The starting design is a 79-residue minibinder with both strands and helices, and modelling finds no reliable way to seat it on its target, an invasion associated locus B family protein from Paracoccaceae.

Target sequence (possibly one domain of the protein): MLAFVATCLAAAWAAPAAADPPGHRGGTAPERFLDWRMDCPEGACAISTRVLGAGGREVLRLGVSGAGERALVIATPLPLFLPDGVDLALGAGIKRQVPWRSCSASSGTCEARLPLDAETLAALRRERGGTVTLTLIEDQPVRIGFSLMGFTGALRALGPAAVTSGP

Starting binder: MKLKKLRGIYVPEELVEEVEKILKKFPNGIKPSEDGLPHIFKRKSTGKYILQYFDKEGEVIPKEFKTLEEALKFIKENL

This is the structural model for those sequences.
Amino acid sequence: MLAFVATCLAAAWAAPAAADPPGHRGGTAPERFLDWRMDCPEGACAISTRVLGAGGREVLRLGVSGAGERALVIATPLPLFLPDGVDLALGAGIKRQVPWRSCSASSGTCEARLPLDAETLAALRRERGGTVTLTLIEDQPVRIGFSLMGFTGALRALGPAAVTSGP
Amino acid sequence: MKLKKLRGIYVPEELVEEVEKILKKFPNGIKPSEDGLPHIFKRKSTGKYILQYFDKEGEVIPKEFKTLEEALKFIKENL
């Protein structure tokens, strides 16, 4: 009589692969790609990674929007010495000086935008990480490392966009 | 360092009292363009005041002043 109870029919209860919980933007559930993620609030997708500092405070965010011209957006909280901009380094051969272009009092962050040419994009796909160097108020230089682990997968999921400065 | 917004000007908390005193000398007030986002801080190494803002083209413009009042006057007259 134990064969009736041990019928492997319960093994068919295998749940499908679980998705991550819904994202904080209130849209479609976010997808994780190692250290990068994609969020699609209202169908407007973007990929991003962040770096946390002391007390779990976000000190850096990098992102690429799925809409519009393809650019790397570099965001960091105030207060900054804006004239220095931000220096991006990707491996040994790629260095980009990017000016600050906007700040938001409500978010407390400033943003720089780097249009992605083919050389920069190739480095972002190739490297395991990069650094930004920026200046805080009072001329305090800061170097922040970020991960590119998962960037290629996240970018593939984001899909193609118009090339802003490619061949 | 935390910034406070006073009449559209961003200043460190340590400058708020001095900025408020000087702003009372401008009876018609100071209200720079929303897009300029002027920031003032005192550079400790030189004792001078740095004003940074975005021009109409979106470029960051730094200015240096010996006094905070000069920086605020520049904002009133030019921004």
């Amino acid at each position: 009589m134990l064969a009736f109870v041990a019928t492997c029919l319960a093994a068919a209860w295998a749940a499908p692969a679980a998705a991550d919980p819904p994202g904080h933007r209130g849209g479609t559930a976010p997808e994780r790609f190692l250290d990068w993620r994609m969020d699609c609030p209202e169908g407007a997708c973007a990929i991003s990674t962040r770096v946390l500092g002391a007390g779990g405070r976000e000190v850096l965010r990098l992102g690429v929007s799925g809409a519009g011209e393809r650019a790397l957006v570099i965001a960091t909280p105030l207060p900054l010495f804006l004239p220095d901009g931000v220096d991006l380094a990707l491996g040994a051969g790629i260095k980009r000086q990017v000016p600050w272009r906007s700040c938001s009092a409500s978010s407390g962050t400033c943003e720089a935008r780097l249009p992605l040419d083919a050389e920069t994009l190739a480095a972002l796909r190739r490297e395991r990480g990069g650094t930004v160097t920026l200046t805080l108020i009072e001329d305090q230089p800061v170097r922040i490392g970020f991960s590119l682990m998962g960037f290629t997968g996240a970018l593939r999921a984001l899909g193609p966009a118009a090339v802003t400065s490619g061949p | 360092m935390k910034l406070k917004k006073l009449r559209g000007i961003y200043v460190p908390e340590e400058l708020v009292e001095e900025v408020e005193k000087i702003l009372k000398k401008f009876p018609n007030g100071i209200k720079p363009s929303e897009d300029g986002l002027p920031h003032i801080f005192k550079r400790k190494s030189t004792g001078k005041y740095i004003l940074q803002y975005f021009d109409k083209e979106g470029e960051v413009i730094p200015k240096e002043f010996k006094t905070l009042e000069e920086a605020l006057k520049f904002i009133k007259e030019n921004l």

Every structure here is predicted, and every binding verdict is computed from those structures rather than measured. All changes are made to the binder, each time on the best design so far, called the parent.

## Design 1

What verdict would you give Q52K for binding the target?

Prediction: Unfavourable; binding goes down. A neutral amide in the binder's fourth strand becomes a longer, positively charged side chain. Neither version docks convincingly, so contacts cannot explain the loss. The parent stays.

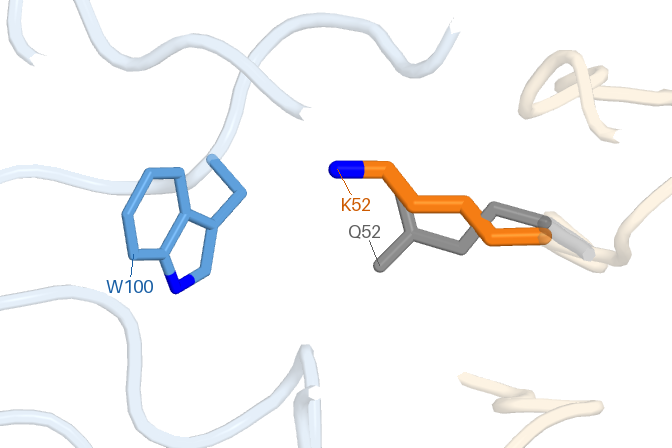
Q52K near target W100, with the old binder overlaid on the new pose; the old side chain is gray, the new one orange and target residues blue. Each close-up shows one of several predicted models, with close polar atoms joined by dashes; some don't hold up in repeat predictions, and the text doesn't count them.

## Design 2

Rate K31I, F41Y, F54Y and V60G together: helps, hurts, or neutral?

Prediction: Hurts. A binder loop loses a charge, two strand rings gain hydroxyls, and the fifth strand loses a valine. Glycine may loosen that strand, but with neither design reliably placed, this is only a guess. The changes are dropped.

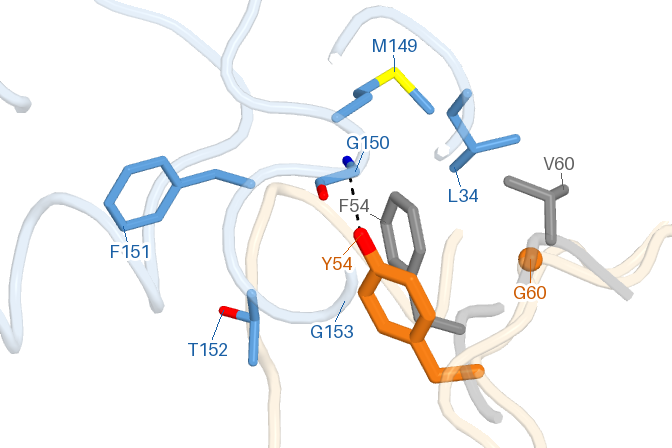
F54Y and V60G near target L34, M149 and F151, with the old binder overlaid on the new pose.

## Design 3

True or false: F26Y would outperform the parent in modelled binding.

Prediction: True, it would. The binder now settles onto the target, yet its new loop tyrosine makes no lasting contact there. The added hydroxyl may act through the binder's own fold. F26Y is kept.

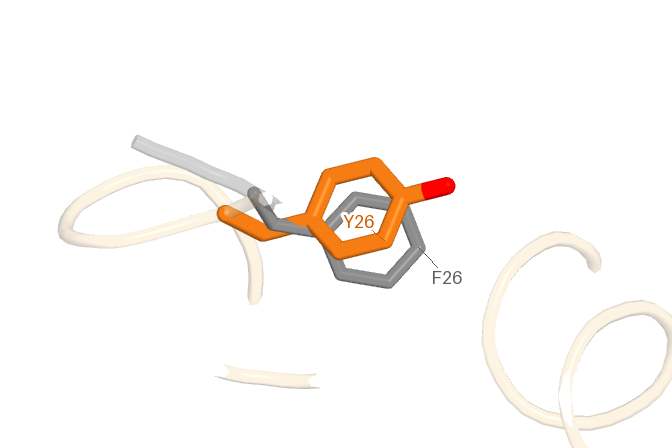
F26Y, with the old binder overlaid on the new pose and no target residue near enough to show.

## Design 4

What is your verdict on Y10F, E34M, L37F and G58N?

Prediction: Favourable; binding goes up. In the second strand, Y10F trades a hydrogen bond to the backbone of target A105 for packing against that residue. In a loop, E34M gives up contact with target A105, while L37F keeps target C103 and exchanges A105 for G108. In the fifth strand, G58N turns a glancing touch on target R101 into a backbone hydrogen bond.

Flat, nonpolar rings plausibly suit this patch of small target residues, though no single change can take the credit. All four carry forward.

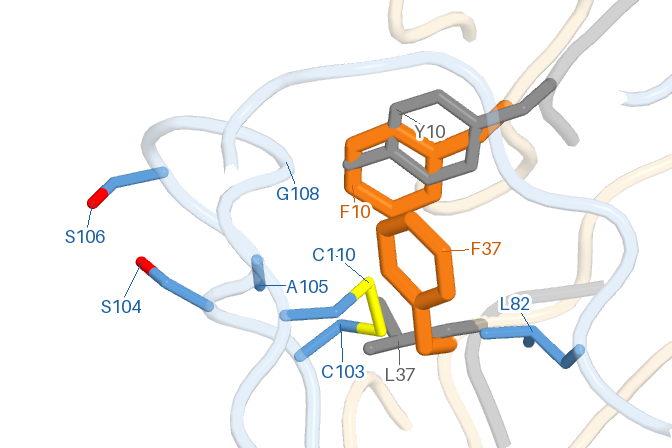
L37F and Y10F beside target C103, A105 and G108.

## Design 5

Do F54I, N58G and K76F help, hurt, or make no difference?

Prediction: They help. Binder F54, in the fourth strand, lies against target L82 and W100 through C103, whereas isoleucine holds none of these. N58G removes the bond to target R101, and K76F, in the second helix, has no persistent target partner before or after.

The binder also shifts. Its M1 gains backbone hydrogen bonds with target P77 and G108, and its D35 meets target S104. Binder M1 leaves target I137, binder F41 leaves target F81, and binder R43 loses its salt bridge to target D139. Contacts at the changed positions do not explain the gain, though the shift might. This becomes the parent.

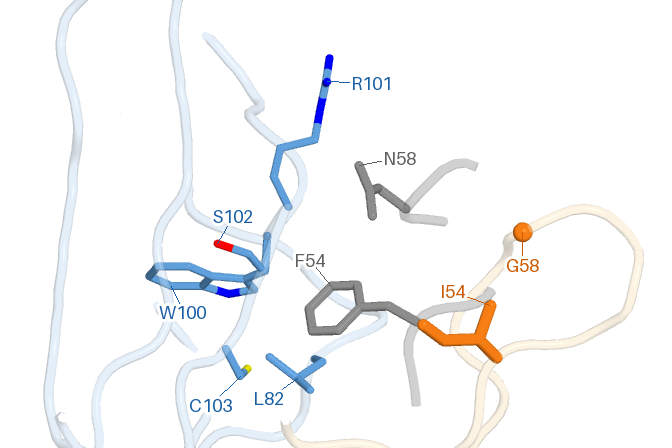
F54I and N58G beside target L82 and W100 through C103.

## Design 6

True or false: a design with D35F, G36A, H39Y and S45N would beat the parent.

Prediction: False, it would fall far short. In the parent, loop residue D35 rests on target S104 and hydrogen-bonds to the A105 backbone, while loop residue S45 bonds to target E138. Binder G36 and H39 only graze target C103 and L82, respectively. The variant has no dependable placement, perhaps because polar bonds are disturbed and bulk is added at close quarters. The parent stays.

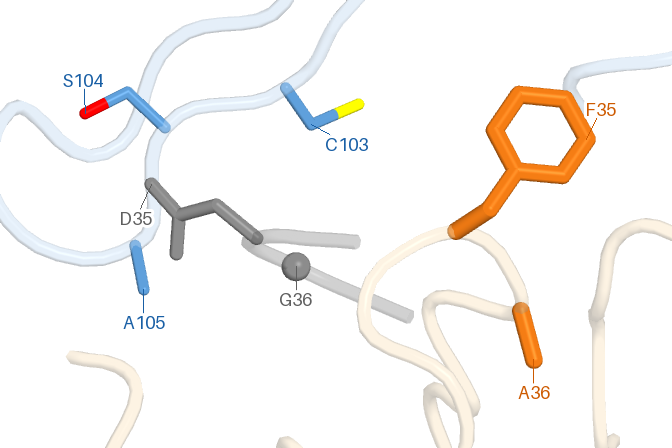
D35F and G36A overlaid on the parent's pose, near target C103, S104 and A105.

## Design 7

What verdict would you give M1I, L3F and I50Y?

Prediction: Very unfavourable; binding drops sharply. The parent's M1 pairs with the target backbone and leans on target P79, its L3 meets target A105, and its fourth-strand I50 fits against target F81 and I137. The variant no longer docks reliably. The replacements remain largely hydrophobic, so branching or bulk may be the trouble. None is kept.

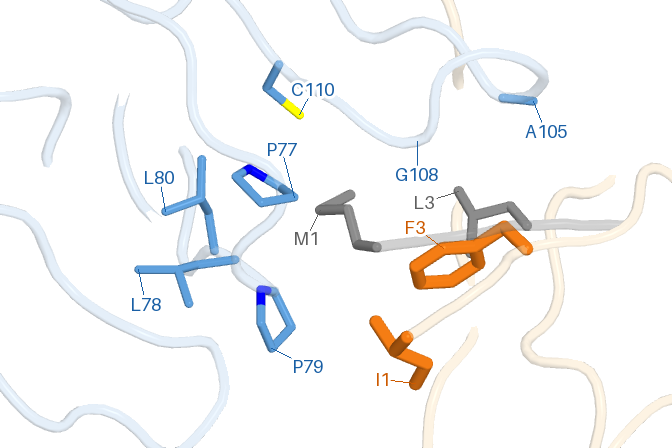
M1I and L3F overlaid on the parent's pose, near target P77, P79, A105 and G108.

## Design 8

Rate K2Y, Q52T, V60N and P62Y: helps, hurts, or neutral?

Prediction: Hurts badly. The parent's Q52 hydrogen-bonds to the backbone of target L80 and L82. Its fifth-strand V60 and P62 together cover target F81, L82 and P83, while its K2 just brushes the target's S106 loop. No trustworthy pose remains. Threonine may be too short for those bonds, and asparagine too polar for that oily patch. The parent stays.

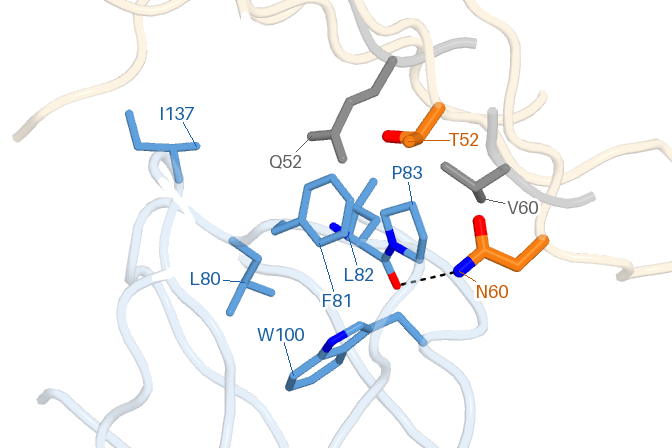
Q52T and V60N beside target L80, F81, L82 and P83.

## Design 9

True or false: L3M would outperform the parent.

Prediction: False, it would underperform. Both side chains, near the binder's N-terminus, rest against target A105, so the contacts leave the loss unexplained. Compact leucine may fit more snugly than flexible methionine. Leucine stays.

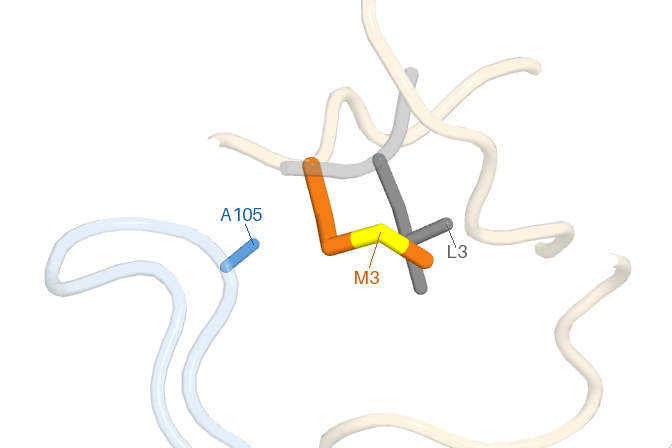
L3M beside target A105.

## Design 10

How would you judge G36N for binding the target?

Prediction: Strongly unfavourable; binding goes far down. The binder's loop glycine only skims target C103. With asparagine, that touch disappears and the binder sits differently. The loop may need glycine's small size or its unusual backbone angles, so a faint contact need not mean a free position. The change is dropped.

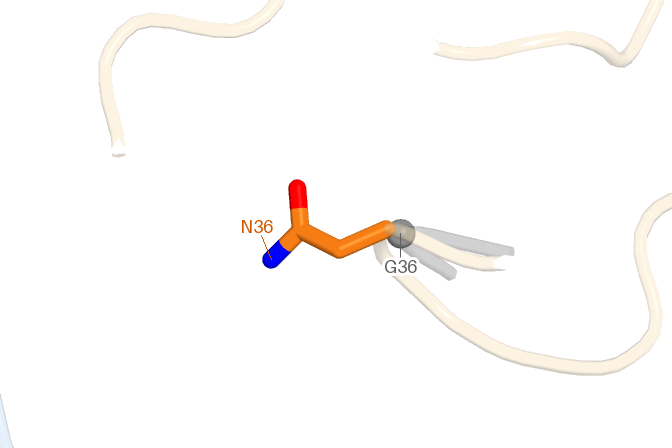
G36N, with the old binder overlaid on the new pose and no target residue near enough to show.

## Design 11

Do R43N, S45R and Q52N help, hurt, or leave things level?

Prediction: They hurt greatly. In the parent, third-strand R43 bonds to the backbone of target I137, S45 bonds to target E138, and Q52 reaches the backbone of target L80 and L82. The variant cannot be placed with confidence. Q52N keeps the amide but shortens it by one carbon, so reach may matter, although either other change could be responsible. The parent stays.

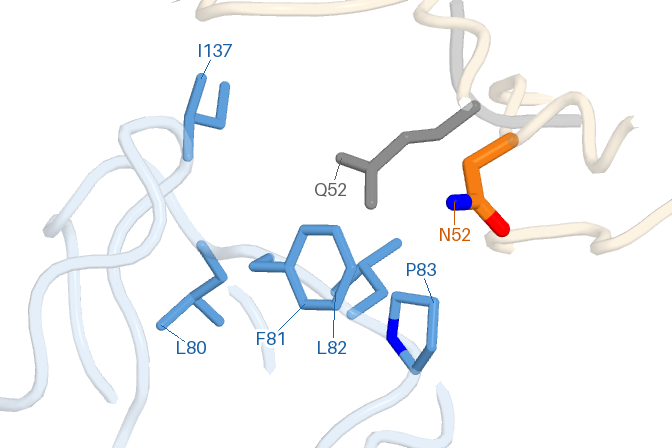
Q52N beside target L80, F81 and L82.

## Design 12

True or false: R43I would improve on the parent.

Prediction: False, it would do far worse. Arginine hydrogen-bonds to the backbone of target I137 and lies along E138. Isoleucine is shorter, uncharged and unable to make that side-chain bond, and no convincing pose survives. This lone change suggests that a long, positive hydrogen-bond donor suits this acidic stretch of the target. Arginine stays.

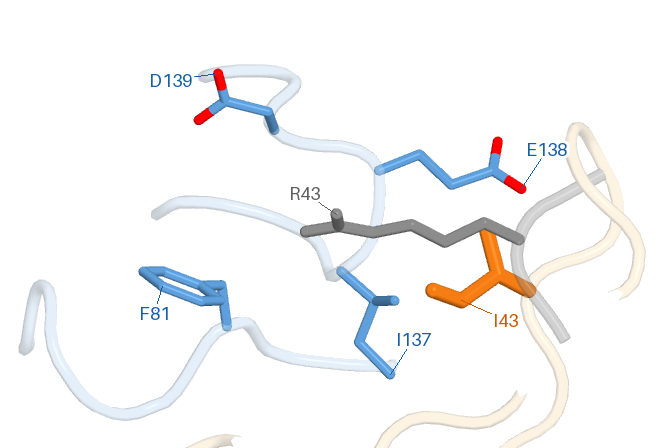
R43I beside target F81, I137, E138 and D139.

## Design 13

What verdict would you give M34E, K44F and I54F?

Prediction: Very favourable; binding goes far up. Where binder I54 has no regular partner, the restored phenylalanine spans target L82, W100, R101, S102 and C103. K44F preserves a loop backbone bond to target E138, and binder position 34 remains without a stable contact.

Elsewhere, binder M1 switches its backbone pairing from target P77 to L78, and binder L3 also reaches L78. Binder F37 takes over target S104 from binder D35, which also loses its bond to target A105. The ring filling the space by target W100 is a plausible cause of the gain, but it is not tested alone. All three changes are kept.

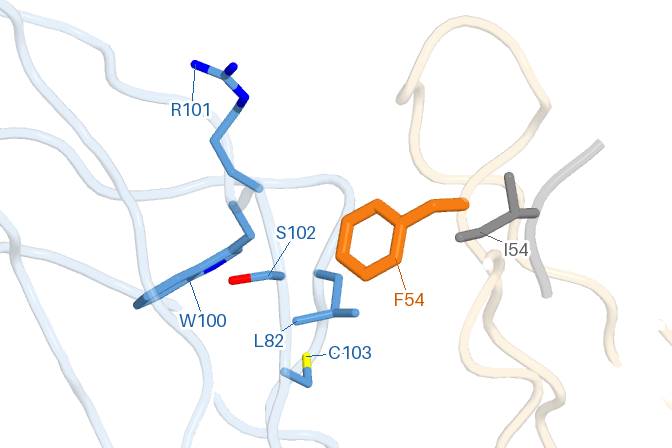
I54F beside target L82 and W100 through C103.

## Design 14

Rate F37L: helps, hurts, or neutral?

Prediction: Hurts severely. The loop phenylalanine covers target C103, S104 and A105, and leucine keeps hold of none. Binder M1 also loses its backbone bonds to target L78 and G108, and binder K2 leaves target S106, though binder F44 gains packing against target E138. The broad ring may brace the neighbouring N-terminal contacts. Phenylalanine stays.

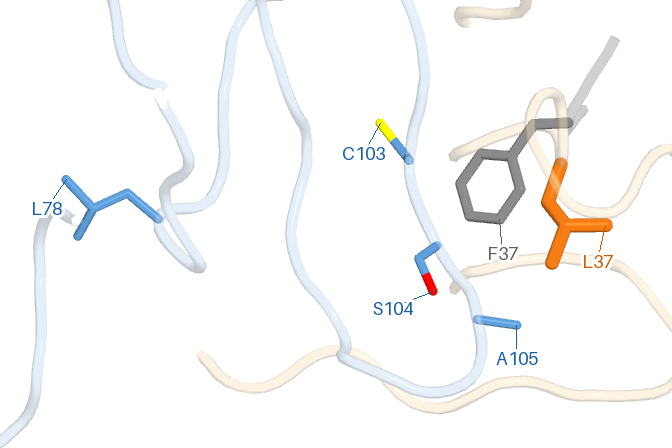
F37L beside target L78, C103, S104 and A105.

## Design 15

True or false: combining D35K, R43D, Q52K and F54Y would outperform the parent.

Prediction: False, it would underperform by a wide margin. The parent's D35 has no lasting target contact, but its R43 forms a salt bridge with target D139, its Q52 bonds to the backbone of target L80 and L82, and its F54 nestles against target L82 and W100. The variant lacks a credible pose. R43D probably repels the target's acids, while Q52K and F54Y may bury a charge and a hydroxyl. The changes are dropped.

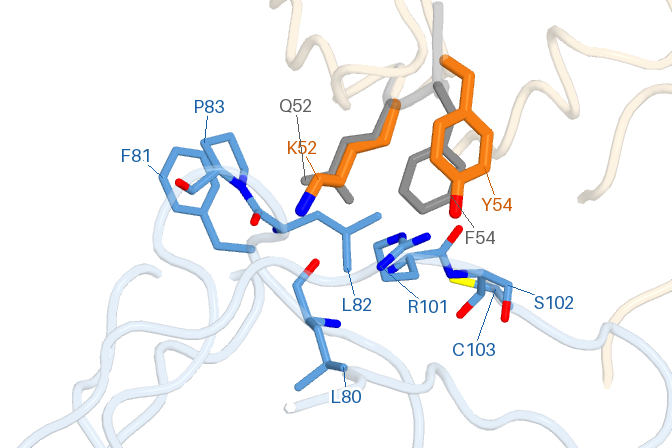
Q52K and F54Y overlaid on the parent's pose, near target L80, L82, R101 and C103.

## What the predictions favour

Design 13 is the best overall, with a confidently modelled interface and far better predicted binding than the start. Its net changes are Y10F, F26Y, L37F, K44F and K76F.

Final binder: MKLKKLRGIFVPEELVEEVEKILKKYPNGIKPSEDGFPHIFKRFSTGKYILQYFDKEGEVIPKEFKTLEEALKFIFENL

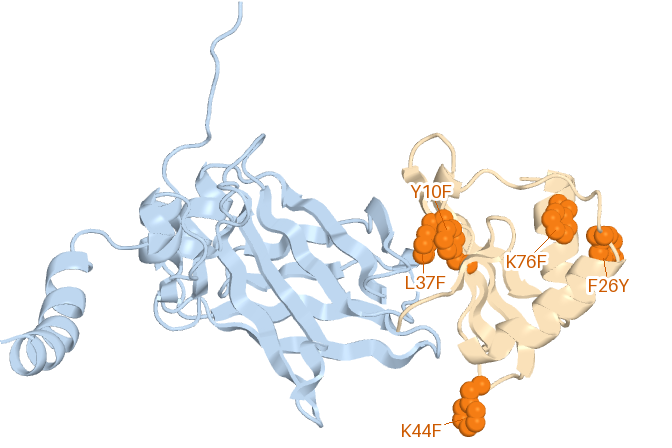
The whole final complex, with the target pale blue, the binder pale orange and side chains that differ from the start as orange spheres.

The predictions favour nonpolar cover for two target patches. Around target C103 to A105, they prefer phenylalanine to leucine at binder position 37 and leucine to methionine at position 3, with binder F10 alongside. Across target L78 to P83, the cover comes from binder F41, I50, F54, V60 and P62. Binder F54 also reaches target W100, although one improved design does without it.

Polar contacts appear to fix the alignment. Binder M1 pairs with the backbone of target L78 and G108, and binder Q52 offers a long, neutral amide to the backbone of target L80 and L82. Binder R43 supplies a positive charge for target D139, while binder S45 and the F44 backbone hold target E138. Outside the contact surface, tyrosine is favoured over phenylalanine at binder position 26.

The clearest things to avoid in the binder are asparagine in place of G36, losing the ring at 37, and a short hydrophobic residue at 43. Shortening or charging Q52 also looks unfavourable, though that evidence comes mostly from combined changes.